The target is the bacterial glycine cleavage system H protein: MTTYYSEDHEWITVEGDTATLGITKHAADQLGEVVFIEQQDSGEEFEKGGEIGVIESVKAASEIYAPLDGEITEVNEDLADNPSALNEDPEGAAWIYKIKLSDSSQLEDLMDLDGYKALIG

The starting design is a minibinder of 65 residues: MNPIVVIVTYVLELHRIFVEAIIQLLERLGFDERDIRMVKREIKRQFRRFMRRLIRLLRELRRRQ

Predicted complex (target, then binder):
């Protein structure tokens, strides 16, 4: 398993041709108290840079952007009833999607943890 | 507690009750599972759009205060 990060503050933990996707703790902290998340359905395909969801907090909206091409294979349905989980454990229990990767070479464009730490300062 | 949190929590609870009632009614009226899934999907889509608009409006109203 290897975890990569995007400039849009998404994390992706990859295992073979599948992955789990969510937002970083930094992104969650910047949002403040999350009240709602708009998620797409299983089976939806997406392209790198495309909008795959929206997180609404008490102070802001934040779009979720696909860090690479793929297909949603599973949606974390707990987040619909318990969106504050994104504040509590965004990099663990509050994963947003499981996805199937279309082109694993796209991982080369993403950061490891050290690169991401340098990005957020 | 932030008023937006209070309102959204209440609306989410009312939505759960509404969806359950609609599904039970459709079952008693004899709709099959495929048709019920289609109705659920449409209700979910419209609810997501409504919530996004509601929350954004509530944030705007708070800014004006």

The site is mostly a surface of strands, where the target's hydrophobic V35 and F36 lie among its acidic E33, E38, D41 and E56, near a loop carrying its V58 and K59. The binder's first helix brings small and medium hydrophobic side chains to this surface, and its second mixes hydrophobic and basic ones. Residues belong to the binder unless marked as the target's. All structures, and the effects of all mutations, are computed rather than measured.

In trial 1, V5A/M51I/R59K is predicted to leave the binder's hold looser than that of the starting design, which remains the running best. Beforehand, V5 rests against target E33 and V35, and M51 against target F36. R59 forms a salt bridge with target E56, hydrogen bonds to the backbone of target S57 and A60, and lies along target V58, K59 and A60. The variant cannot be placed reliably, so its contacts are unknown and no single mutation can be blamed.

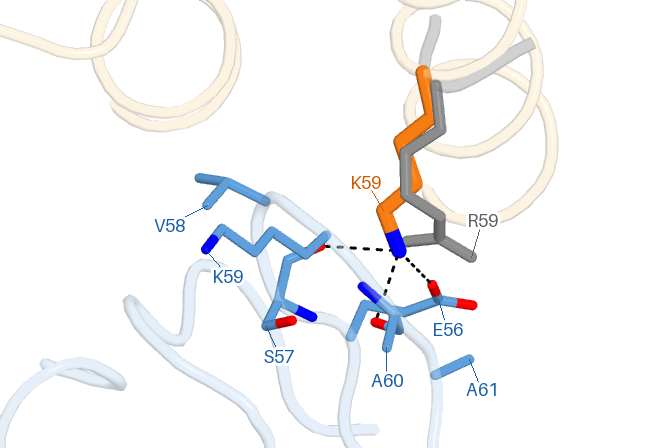
R59K near target E56 through A61, with the old side chain gray, the new one orange and target residues blue. The close-ups each come from a single predicted structure, whose polar contacts are dashed; the text follows the consensus of the predictions, so the two can differ.

Once R52Q is made in trial 2, the binder is expected to grip about as tightly as the running best. In the second helix, R52 pairs with target E38 and E56 and touches target V54, whereas glutamine keeps only a hydrogen bond to target E38. The charge appears dispensable here, but the mutation is not kept.

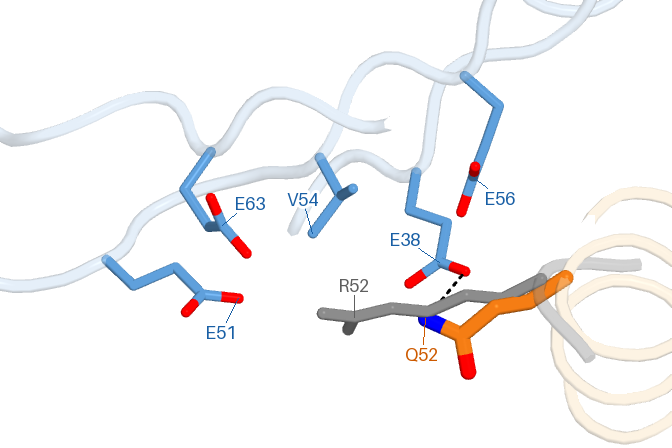
R52Q with target E38, V54 and E56.

Trial 3 is I4Y/V8W/R59N: a far worse binder, by prediction. It puts large aromatics in the first helix, where I4 grazes target V58 and V8 meets target V35, and replaces the long, charged R59 with a short amide. Crowding and lost reach are both plausible causes, but there is no dependable arrangement of the complex to decide between them.

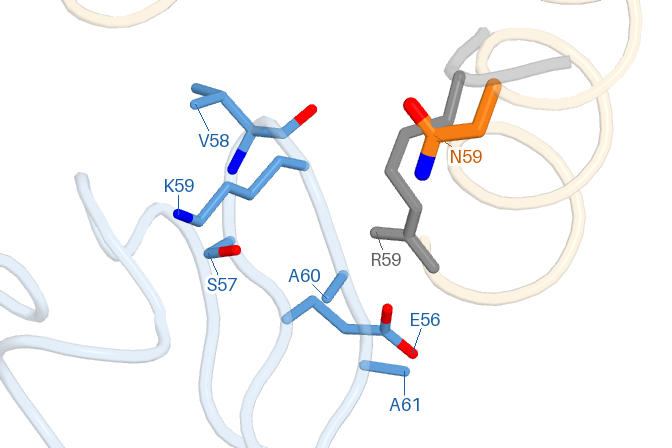
R59N, overlaid on the earlier design's pose, with target E56 through A61.

With L12F in trial 4, the modelled strength of the interaction is undisturbed. In the first helix, L12 sits against target F36, while phenylalanine only brushes target A80 and D81. V8 also loses target V35, and R48 loses target E38 and D41. The contacts do not explain why these losses cost so little, and leucine stays.

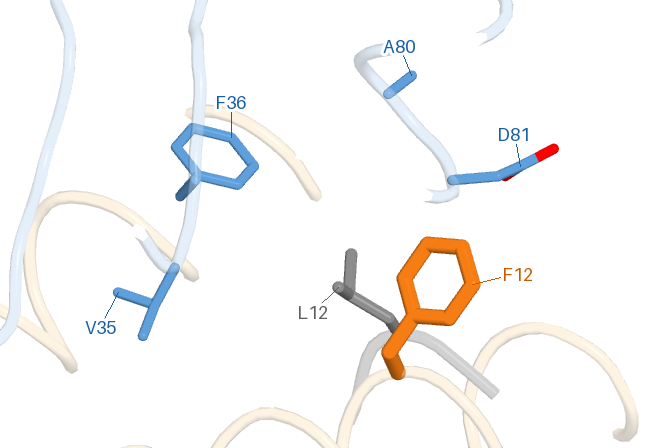
L12F with target V35, F36, A80 and D81.

What L12Y/R16I/R59E does to predicted binding in trial 5 is reduce it sharply. L12 normally meets target F36, and R16, further along the first helix, has no steady partner. Glutamate at position 59 would face target E56, so repulsion is a reasonable suspect, although the variant has no trustworthy placement in which to check this.

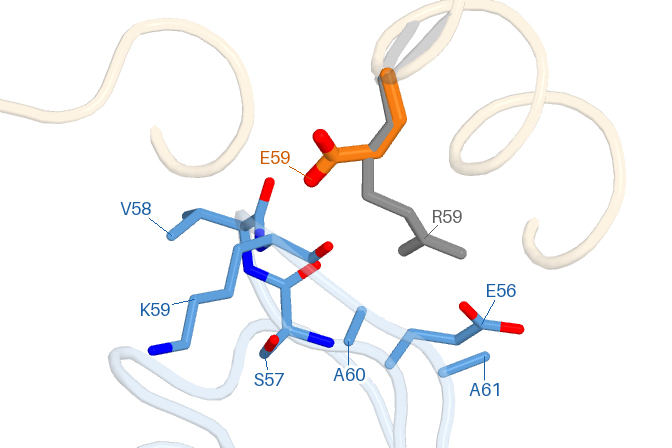
R59E, overlaid on the earlier design's pose, with target E56 through A61.

As far as computed binding goes, R48N in trial 6 is highly beneficial. The arginine in the second helix reaches across target F36, E38, Q39 and D41, while asparagine simply rests on target E38. Its neighbors gain contacts, however: R41 forms a salt bridge with target D41, K44 hydrogen bonds to the backbone of target Q39, and F47 meets target F36. Removing a long side chain may let this stretch of helix settle better. This variant becomes the running best.

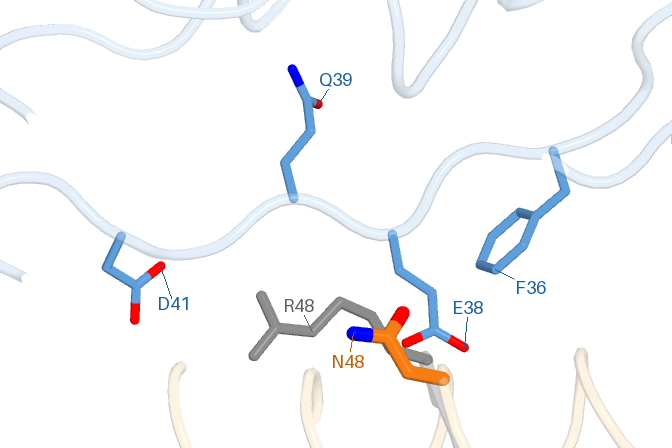
R48N with target F36, E38, Q39 and D41.

In trial 7, V11I leaves the predicted hold tighter and is carried forward. Neither side chain at this first-helix position touches the target steadily, so contacts do not explain the gain. An indirect effect on the binder's own packing is possible.

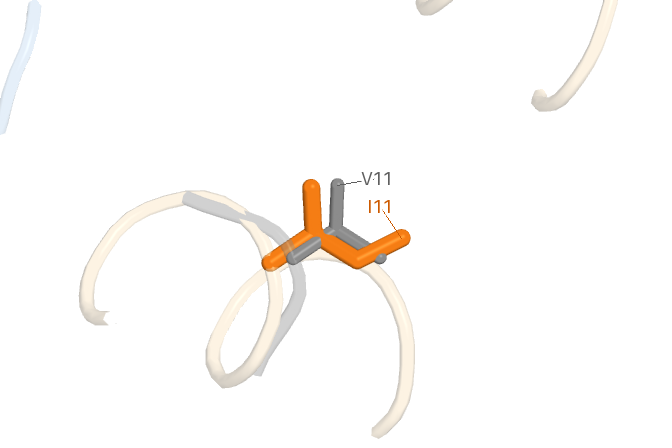
V11I, with no target residue close enough to be drawn.

Once K44S/F47Y/R59V is made in trial 8, the binder is expected to grip far more loosely than the running best. All three sit in the second helix. Serine gives up K44's salt bridge to target D41 and its hydrogen bonds to the backbone of target Q39 and Q40. Tyrosine still meets target F36. Valine touches target V58 and K59 but has none of arginine's polar contacts. Either polar loss could matter, and this trial cannot separate them.

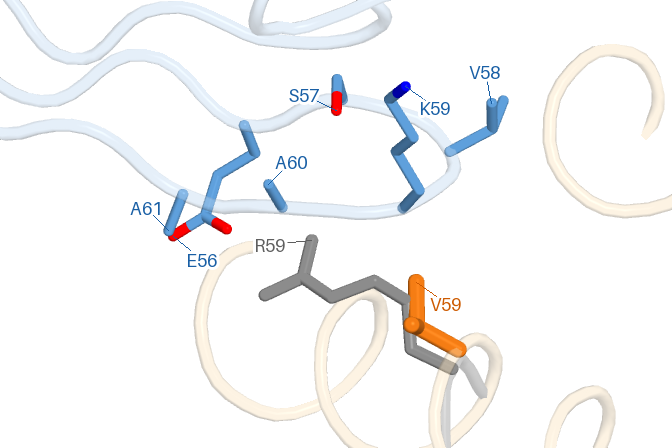
R59V with target E56 through A61.

Trial 9 is R16K: no real change in predicted binding. Arginine only grazes target D81, whereas lysine forms a salt bridge with it. An ion pair at the rim may gain little over contact with water, and R16 stays.

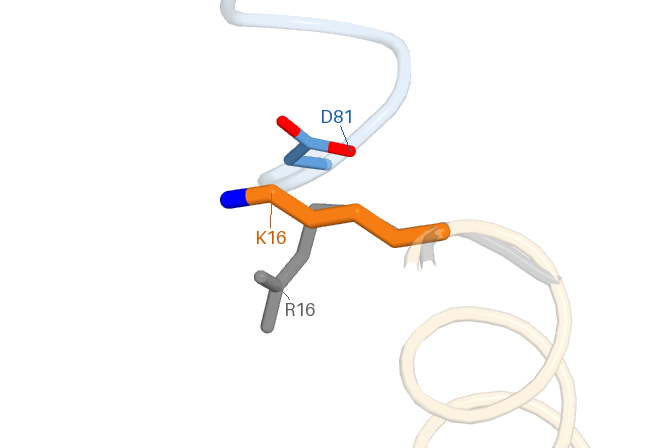
R16K with target D81.

Due to V5T/L12I/F47Y in trial 10, the modelled interaction is reinforced. Threonine keeps valine's contacts with target E33 and V35 and adds a hydrogen bond to the glutamate. Isoleucine retains target F36 and P83, both touched by L12 at this stage, and adds target D81. Tyrosine stays on target F36, while R41 loses its salt bridge to target D41. All three mutations enter the running best, and none can be credited alone.

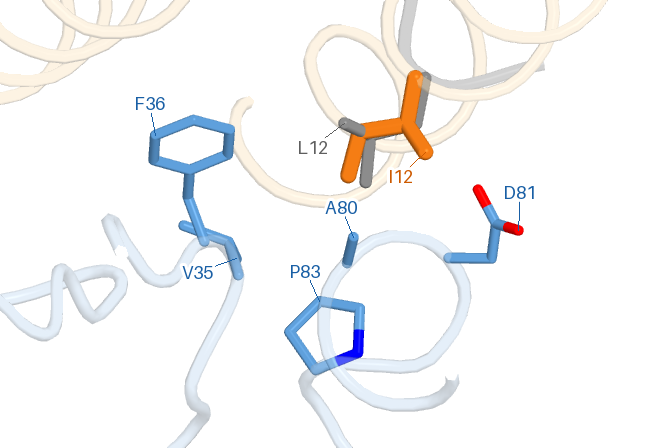
L12I with target F36, D81 and P83.

What R52L does to computed binding in trial 11 is essentially nothing. Leucine trades the salt bridge with target E38 for packing against target F36, V54 and E56. The two kinds of contact may be worth about the same here, and R52 is retained.

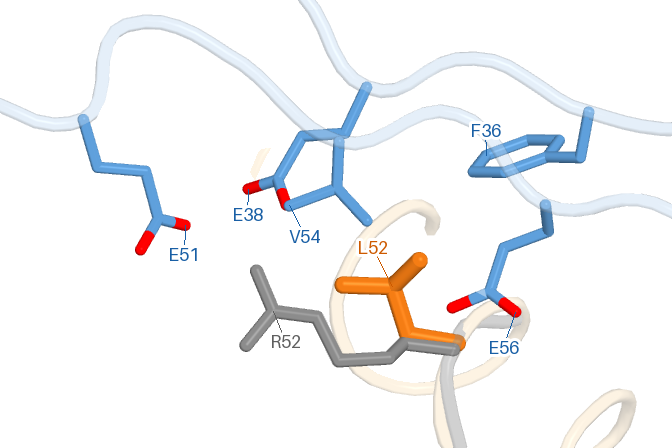
R52L with target F36, E38, V54 and E56.

For predicted binding, I12N in trial 12 is detrimental. Isoleucine nestles against target F36, D81 and P83, but asparagine only skims target F36 and A80. R16 gains a salt bridge with target D81, which apparently cannot make up for the lost hydrophobic packing.

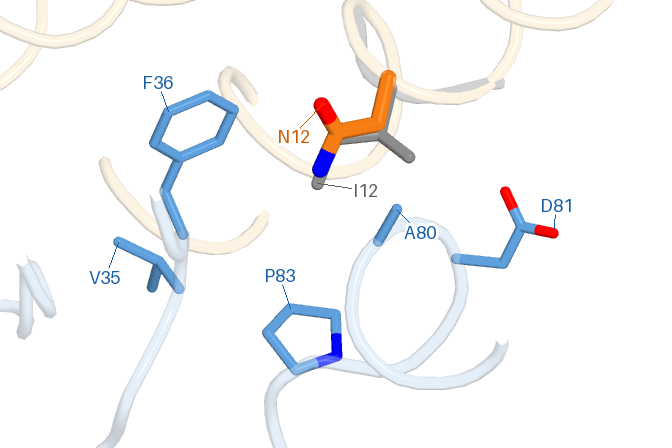
I12N with target F36, A80, D81 and P83.

In trial 13, M1W/N2A/M51S leaves the modelled hold far looser. In the binder's opening loop, M1 grazes target E33 and N2 leans on target V58, while M51 covers target F36 from the second helix. Serine would offer that ring little hydrophobic surface, but the variant's placement is uncertain and the loop mutations may also contribute.

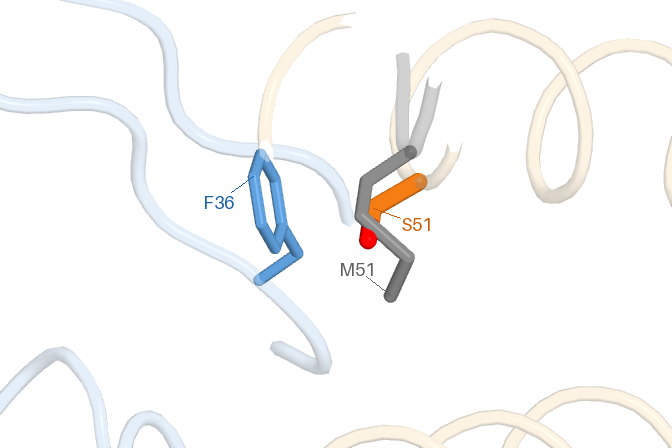
M51S with target F36.

Once N48H is made in trial 14, the binder is predicted to grip about as tightly as the running best. Histidine keeps the contact with target E38 and adds target F36. N48 stays, but the tie suggests that the earlier gain owes more to removing arginine than to anything unique to asparagine.

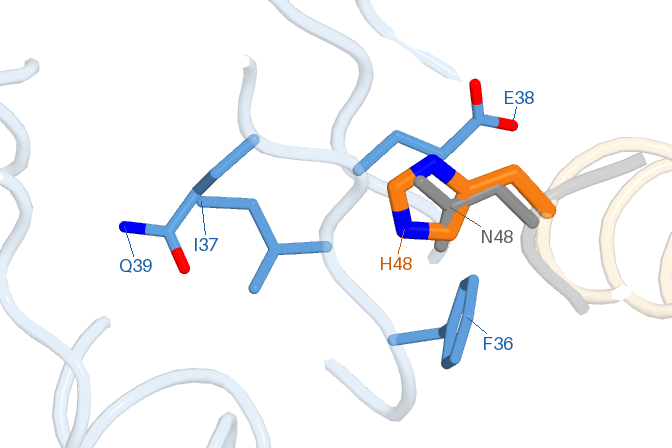
N48H with target F36, I37, E38 and Q39.

Trial 15 is R16I/I55F/R56K: a much worse binder, as computed. I16 settles against target D81, F55 touches target V35, F36 and E56 as I55 does, and K56 loses arginine's salt bridge and packing with target E56. Elsewhere, I12 loses target P83 and R59 loses target V58, although R52 gains a salt bridge with target E51. The larger ring may shift the binder, or the lost salt bridge may matter, or both.

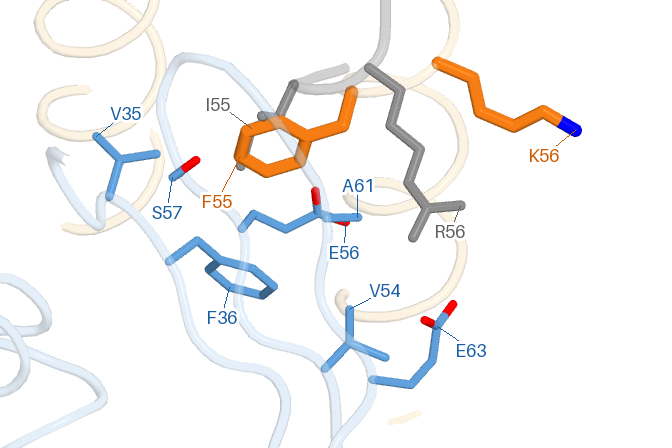
I55F/R56K with target V35, F36, V54 and E56.

With R59V alone in trial 16, the predicted strength of the interaction is undisturbed, and R59 stays. Valine keeps contact with target V58 and K59 while giving up the salt bridge to target E56 and the backbone hydrogen bonds. A richly connected residue can thus be replaceable. Since F47Y is also tolerated, K44S becomes the likeliest cause of the loss in trial 8, though the surrounding sequence differs. Nor can the losses in trials 1, 3 and 5 simply be assigned to position 59.

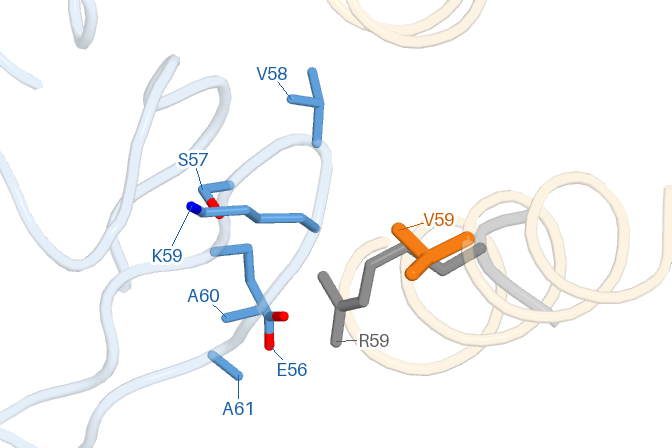
R59V with target E56, V58, K59 and A60.

What V8A/I11A/R28S does to modelled binding in trial 17 is next to nothing, and these first-helix mutations are not kept. Alanine at position 8 still reaches target V35, and positions 11 and 28 have no steady target contact before or after. R16 gains a salt bridge with target D81 as I12 loses target F36. Given the gain from V11I, the tolerance of I11A is surprising, and the contacts do not resolve it.

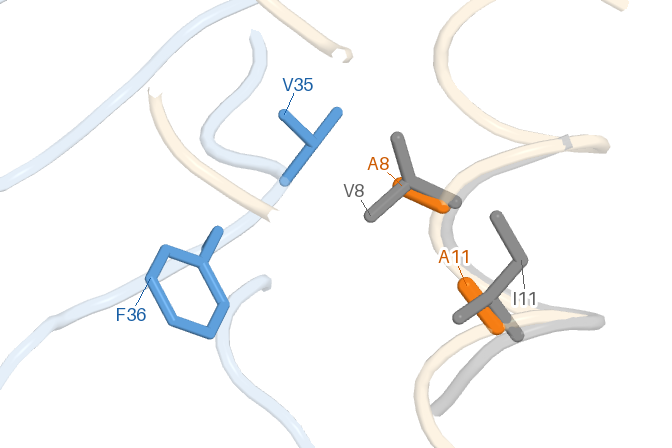
V8A/I11A with target V35 and F36.

As far as predicted binding goes, V8E/R16P/I55V in trial 18 is severely detrimental. It puts a charge beside target V35, introduces proline into the first helix, and shortens the side chain that meets target V35, F36 and E56. Each could plausibly hurt, and no reliable complex emerges to tell them apart.

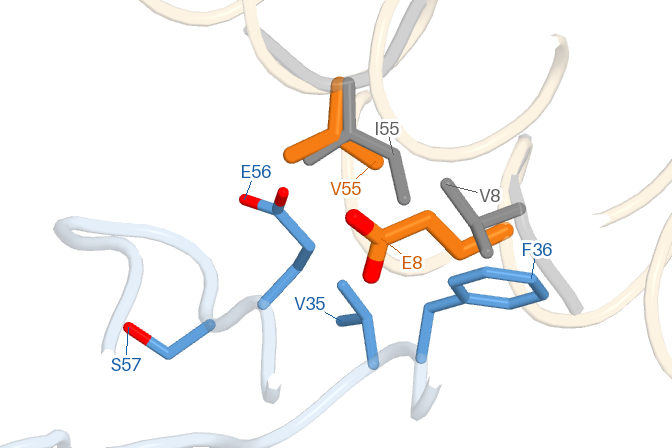
V8E/I55V, overlaid on the earlier design's pose, with target V35, F36, E56 and S57.

In trial 19, V8I leaves the predicted hold about as it was. Isoleucine meets target V35 as valine does, while I12 loses target F36. The extra carbon brings no evident advantage, and V8 stays.

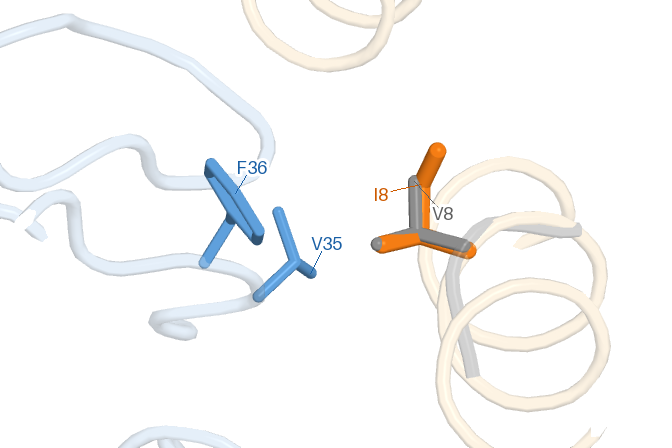
V8I with target V35 and F36.

The overall best is the design from trial 10, which carries V5T/V11I/L12I/F47Y/R48N. Its interface is modelled with confidence, and it is predicted to bind far better than the start.

Its sequence is: MNPITVIVTYIIELHRIFVEAIIQLLERLGFDERDIRMVKREIKRQYNRFMRRLIRLLRELRRRQ

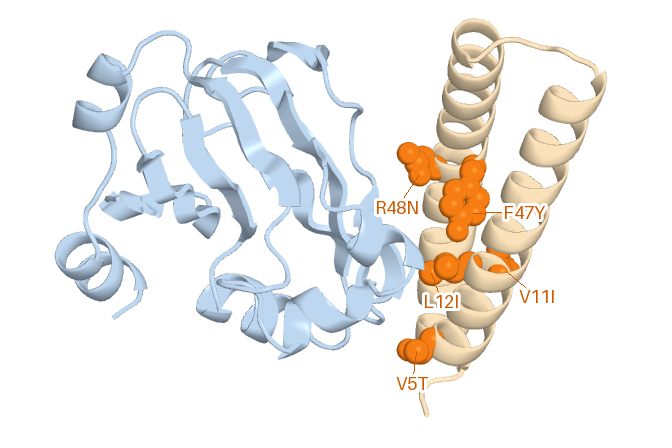
The final complex, with the target pale blue, the binder pale orange and side chains that differ from the start as orange spheres.

The predictions favor a binder that covers target V35 and F36 with hydrophobic side chains: a small or branched one at position 8, a nonpolar one at 12, an aromatic at 47, and methionine and isoleucine at 51 and 55. Around this patch, they favor T5 hydrogen bonding to target E33, K44 reaching target D41 and the nearby backbone, and R56 pairing with target E56. The evidence for positions 5, 44, 47, 51, 55 and 56 comes only from contacts and combined mutations. The clearest single preferences are asparagine or histidine over arginine at 48, beside target E38, and isoleucine over valine at 11, which has no steady target contact.

Despite the acidic site, not every positive charge appears necessary: position 52 accepts glutamine or leucine, and 59 accepts a valine that still touches the target's loop. The predictions argue against arginine at 48 and asparagine at 12. More tentatively, they discourage losing the salt bridges at 44 and 56, placing a large ring or a charge at 8, shrinking 51, resizing 55, putting an acid at 59, or interrupting the first helix with proline.